# Fitting a nanobody to the edge of acylphosphatase

An exposed strand beside a helix poses a mixed chemical problem. The strand's backbone offers hydrogen bonds that demand precise alignment, while the side chains around it range from oily to charged. A binder has to accommodate all of them within a small area.

That was the task for a 124-residue nanobody directed at a bacterial acylphosphatase. All structures and outcomes here were computed, and the verdicts on binding describe predicted interface quality with no experiment behind them.

Target sequence: MKHFNITITGKVQGVFFRKYTLEQAIQLGVKGFVRNEPNGNVYCEVEGEGLELQQFIEWCQKGSPMSDVAKVEIVEGVFRGFTHFTIQR

Starting nanobody: EVQLVESGGGVVQPGGSLRLSCAASGFPFSDYRMEWVRQAPGKGPEWVSSIMPSGSMLLYADSVKGRFTISRDNSKNTLYLQMNSLRPEDTALYYCARGEDGGIFIFDYYFDYSSQGTLVTVSS

Structure prediction before any mutation:
Amino acid sequence: MKHFNITITGKVQGVFFRKYTLEQAIQLGVKGFVRNEPNGNVYCEVEGEGLELQQFIEWCQKGSPMSDVAKVEIVEGVFRGFTHFTIQR
Amino acid sequence: EVQLVESGGGVVQPGGSLRLSCAASGFPFSDYRMEWVRQAPGKGPEWVSSIMPSGSMLLYADSVKGRFTISRDNSKNTLYLQMNSLRPEDTALYYCARGEDGGIFIFDYYFDYSSQGTLVTVSS
């Protein structure tokens, strides 16, 4: 089980990014949250097993259909024990 | 023949900045994940940061988050590490490494090649 803090930059707000992120998280069984940031980025924290996390991170680089992901920054963090995946403010 | 040559190390005071460069030759640089690794005196190697071939996915150790920035210029076959807000615990030999061939996933800390290193000393 690992924890990642993910910042996604590009045309990523107003394009249903968080909705698609939630759907991917449920499909892969990873836990955490996703939110829009005031600066236009999408921020996500995610926890799961290595393979499922790899697939989730690869999806983040692709993004939602109308998005244009320019950059994905990932920092490994301390495991927090999220029990579900949520959309936050 | 694969060559990685780095530069930019030196002695700085706490809070200072340095920019490291790693010039690559002998392989298709734009196809490989590149890494920065450091080794403090008397310690084992510590992974610092990774950057994927396109430059659009960047990874950092928690210990350098917000202070270091990895980048690459594939047209110049060059890898960079901008180090800001340096601390005494950042003192180490810094070297770049080519990621494992075919291994672009962030859980793989094993490297094909590395440079000889450039020394960064942070002391008052």

Residues are numbered sequentially along each chain, with no antibody numbering scheme. In the starting model, binder S56, L58 and Y60 paired through their backbones with target V72 and I74. Binder M57 lay between that strand and the helix, while binder F105, I106, F107 and Y109 made further contacts from the long third loop. Each round tested a mutation on the incumbent, the best design up to that point.

Round 1. L58I was predicted to be harmless but no improvement, so the incumbent stayed. Leucine had rested against target K71 and E73. Isoleucine gave up that packing but kept the backbone hydrogen bonds to target V72 and I74, suggesting some freedom in side-chain shape here.

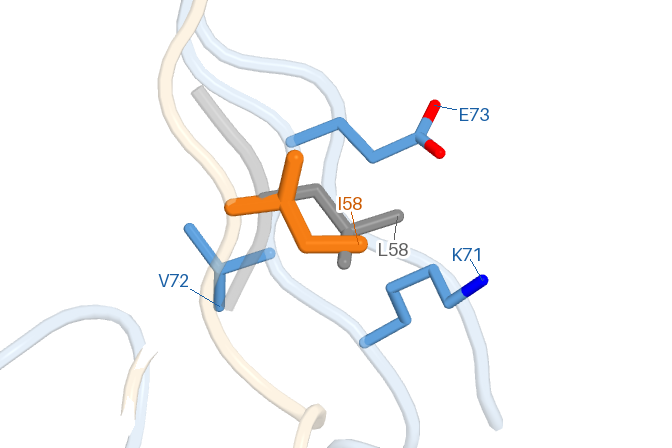
Binder mutation L58I, with the old side chain in gray, the new one in orange and target K71, V72 and E73 in blue. Only one of the repeated predictions is pictured each time, with dashes for its possible hydrogen bonds; some don't hold up in repeat predictions, and the text doesn't count them.

Round 2. M57W sent computed binding sharply down and was dropped. Methionine had touched target I57 and Q61 on the helix and V72 and I74 on the strand. With tryptophan, the binder could not be placed reliably, perhaps because the rigid double ring was too large for that space.

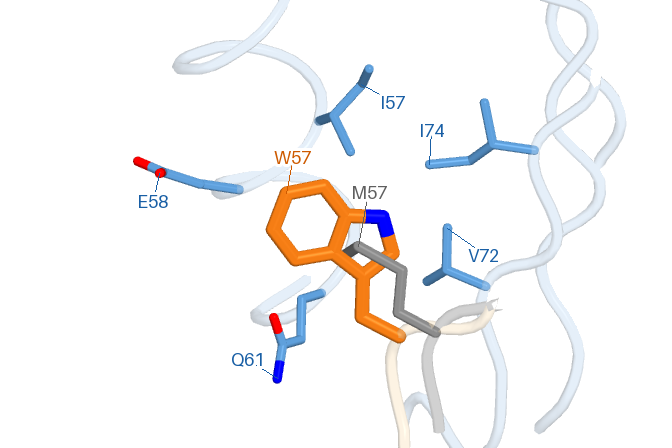
Binder mutation M57W among target I57, E58, Q61, V72 and I74.

Round 3. M57Q was predicted to be very harmful, and methionine stayed. Again there was no trustworthy model of the complex. Glutamine is close to methionine in size, so the likelier problem was a polar amide facing the nonpolar target residues I57, V72 and I74.

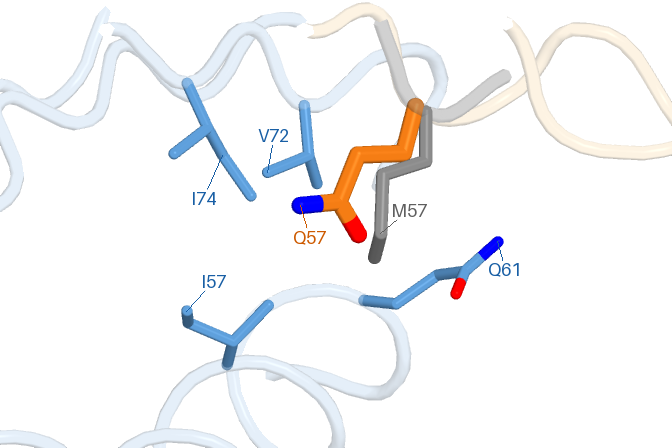
Binder mutation M57Q laid onto the incumbent's pose, with target I57, Q61, V72 and I74.

Round 4. With M57N, computed binding fell steeply and the incumbent held. The binder's placement was too uncertain to read contacts from. Asparagine is both polar and shorter than methionine, so it probably could not replace the packing between helix and strand.

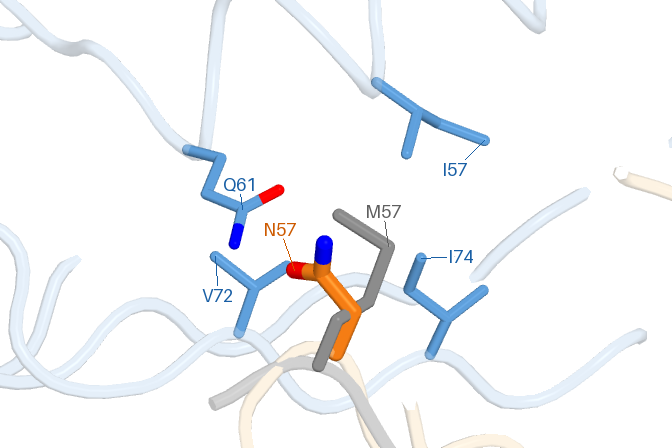
Binder mutation M57N overlaid on the incumbent's pose, beside target I57, Q61, V72 and I74.

Round 5. S56I was predicted to be very helpful and gave a new incumbent. Serine's hydrogen bond to target Q61 was replaced by packing against target A70, and the backbone bond to V72 survived. Binder S54 now bonded to target Q61, so the design apparently gained nonpolar contact without leaving that glutamine unpartnered.

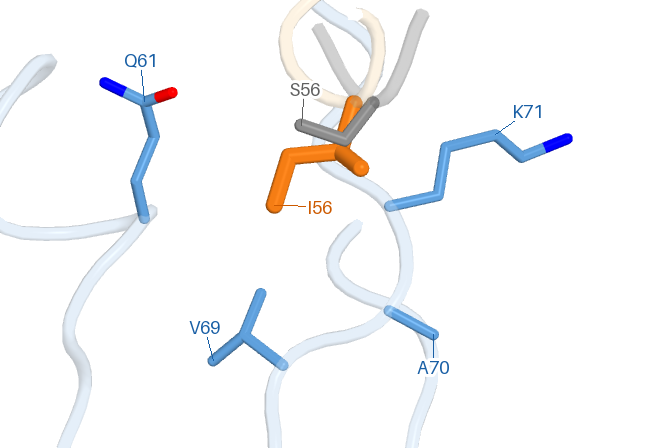
Binder mutation S56I near target Q61, V69, A70 and K71.

Round 6. L58R lowered computed binding and was not kept. Arginine preserved the backbone bonds but lost leucine's contact with target K71, whose positive charge may have repelled it. Nearby, binder S54 lost its bond to target Q61, and binder I56 moved its packing from target A70 to K71.

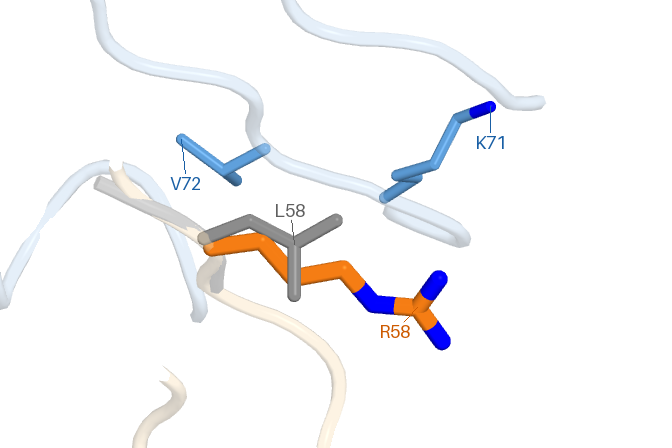
Binder mutation L58R beside target K71 and V72.

Round 7. L58I, now alongside I56, left computed binding about level, and leucine remained. This time isoleucine kept the contact with target K71 as well as the backbone bonds, and binder I56 also reached that lysine. The two nonpolar isomers again looked interchangeable.

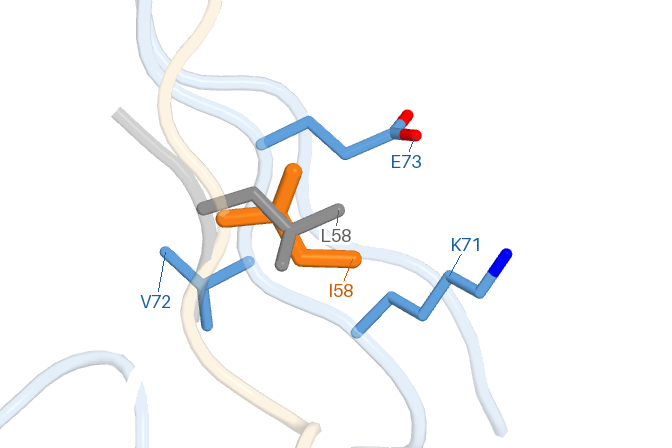
Binder mutation L58I with target K71, V72 and E73.

Round 8. Y109R raised computed binding and was carried forward. The tyrosine had bonded to target E76 in the starting model, but it had no consistent target contact in the incumbent, and neither did arginine. Longer-range attraction to that glutamate is conceivable, though the contacts did not explain the gain.

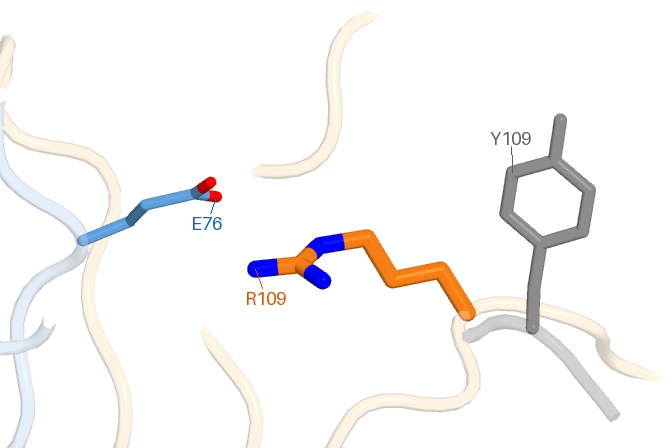
Binder mutation Y109R and target E76.

Round 9. S54Q was predicted to be neutral, so serine stayed. The new glutamine lost the hydrogen bond to target Q61 and found no lasting partner. Meanwhile binder I106 gained a backbone hydrogen bond to target Q54, and binder I56 traded target A70 for K71. These changes may have roughly cancelled.

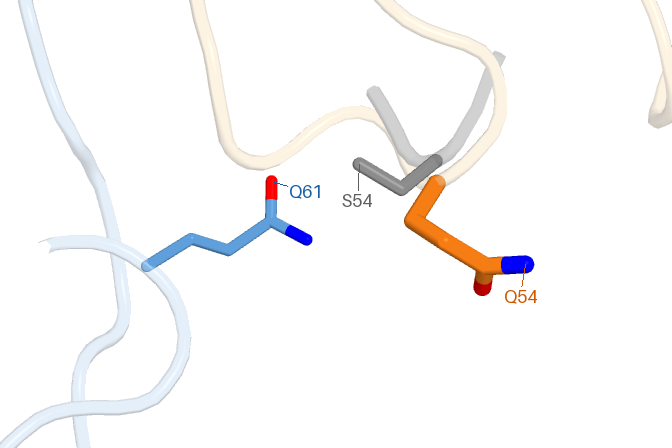
Binder mutation S54Q and target Q61.

Round 10. F105V was predicted to be harmful and was set aside. Both side chains only grazed target Q54, so direct contact did not explain the loss. Binder F107 left target I57 for K2 and G50, and binder I106 picked up target F4. The ring at position 105 may therefore have mattered through its effect on the loop's arrangement.

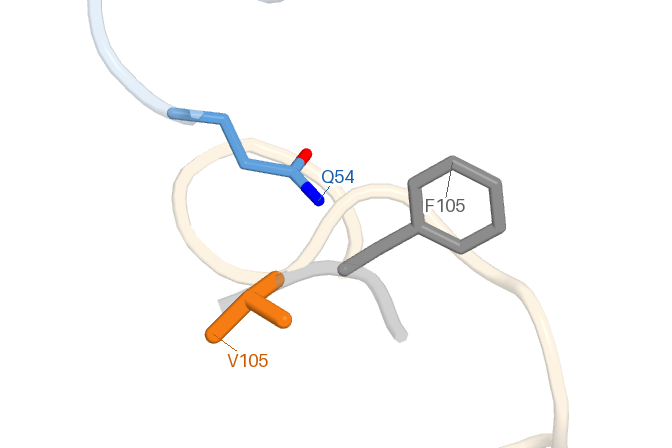
Binder mutation F105V near target Q54.

Round 11. Computed binding went far down with L58K, leaving the incumbent in place. Lysine kept the backbone bonds and the contact with target K71 but no longer touched E73. New packing by binder I56 on target K71 and binder Y60 on target E73 did not compensate. As with arginine, a positive charge beside the target's lysine was a plausible cause.

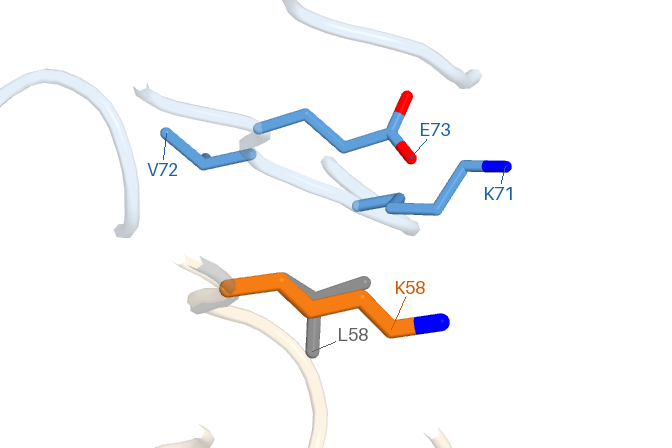
Binder mutation L58K beside target K71, V72 and E73.

Round 12. M57I drove computed binding strongly up, and it joined I56 and R109 in the incumbent. Isoleucine still lay against target I57 and Q61, although it lacked methionine's contact with target I74. Binder I56 gained target K71, and binder I106 formed a backbone hydrogen bond to target Q54. A compact, less flexible nonpolar side chain may have let the neighboring parts of the binder settle more closely.

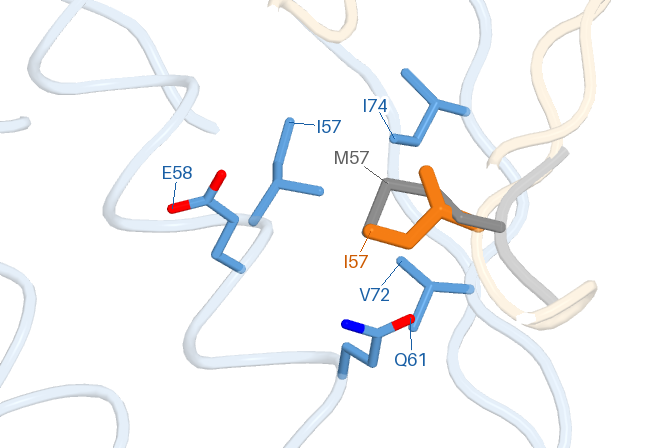
Binder mutation M57I among target I57, E58, Q61, V72 and I74.

Round 13. L58T was predicted to be harmful, and leucine was retained. Threonine held the backbone bonds but lost the packing against target K71 and E73. Isoleucine had lost the same contacts harmlessly in round 1, so threonine's smaller size or polar hydroxyl probably made the difference.

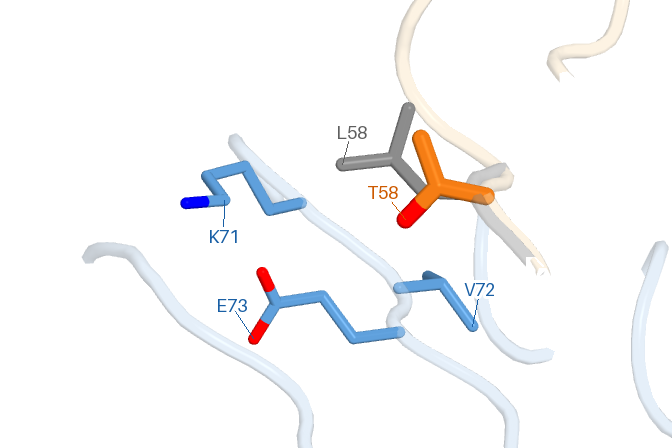
Binder mutation L58T with target K71, V72 and E73.

Round 14. I56S, a return to the starting residue, brought computed binding down and was rejected. Serine recovered its hydrogen bond to target Q61, but isoleucine's packing against target Q61 and K71 disappeared, as did the bond from binder S54. This agreed with round 5 in suggesting that nonpolar bulk was worth more here than a hydroxyl.

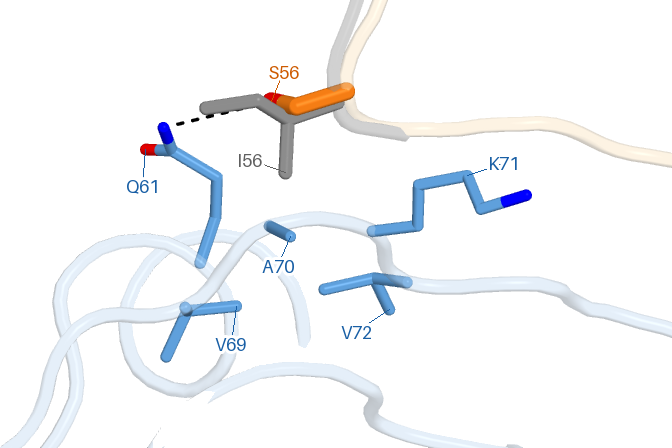
Binder mutation I56S near target Q61, V69, A70, K71 and V72.

Round 15. I56T reduced computed binding, so isoleucine stayed. Threonine touched the same target residues, Q61 and K71, and kept the backbone bond to V72. The contacts alone did not account for the drop, though a smaller, more polar side chain would bury less nonpolar surface.

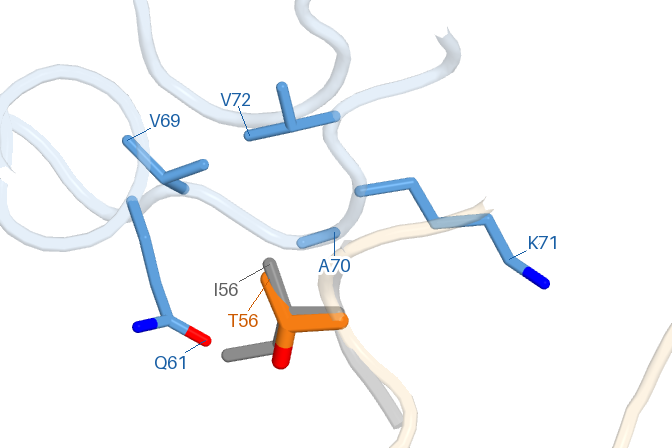
Binder mutation I56T beside target Q61, V69, A70, K71 and V72.

Round 16. I57S was predicted to be severely harmful and was discarded. Serine made a hydrogen bond to target Q61 in place of the packing against target I57 and Q61. The binder shifted, its I104 and I106 lost their backbone hydrogen bonds to target Q54, and I106 also lost its packing there. Position 57 thus appeared to help seat the long loop against the helix.

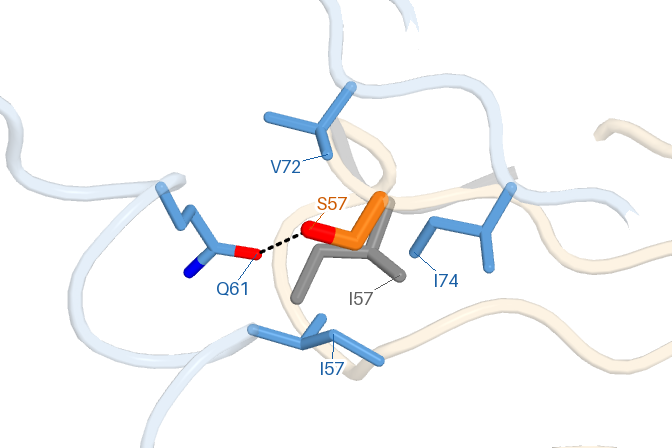
Binder mutation I57S among target I57, Q61, V72 and I74.

Round 17. With I56Y, computed binding dropped a long way and the incumbent stood. Tyrosine kept the backbone bond to target V72 and the contact with Q61, but leaned on target A70 instead of K71. Binder S54 lost its bond to target Q61, possibly because the large ring crowded that corner.

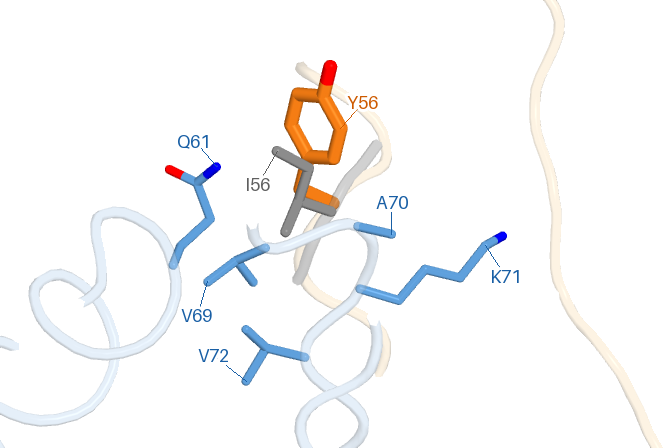
Binder mutation I56Y near target Q61, V69, A70, K71 and V72.

The best design overall was S56I/M57I/Y109R, the incumbent from round 12. Its predicted binding was far better than that of the starting nanobody, and its interface was modelled with confidence.

Final nanobody: EVQLVESGGGVVQPGGSLRLSCAASGFPFSDYRMEWVRQAPGKGPEWVSSIMPSGIILLYADSVKGRFTISRDNSKNTLYLQMNSLRPEDTALYYCARGEDGGIFIFDRYFDYSSQGTLVTVSS

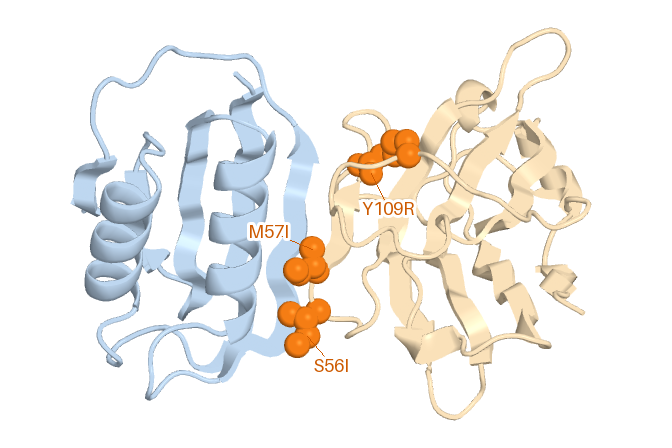
The final complex, with the target in pale blue, the binder in pale orange and the side chains of S56I/M57I/Y109R as orange spheres.

The predictions favored a binder that paired with the target's strand and put medium-sized nonpolar side chains along that pairing. The backbones of binder positions 56, 58 and 60 bonded to target V72 and I74, supported by binder L59 against target I74 and binder K65 against target V75. Isoleucine was the best residue tried at position 56, beside target Q61 and K71, and at position 57, facing the helix. Position 58 did about equally well with leucine or isoleucine.

The long loop supplied the other part of the final interface. The backbones of binder I104 and I106 bonded to target Q54, and binder F107 nestled among target F4, L53, Q54 and I57. Phenylalanine was preferred to valine at binder position 105, and arginine to tyrosine at 109, although direct contacts explained neither preference. Binder position 54 accepted serine or glutamine.

The predictions argued against large aromatic rings or polar side chains at binder positions 56 and 57, and against a positive charge or threonine at 58. Along this strand, they favored keeping a well-fitted aliphatic side chain even where serine offered a hydrogen bond in its place.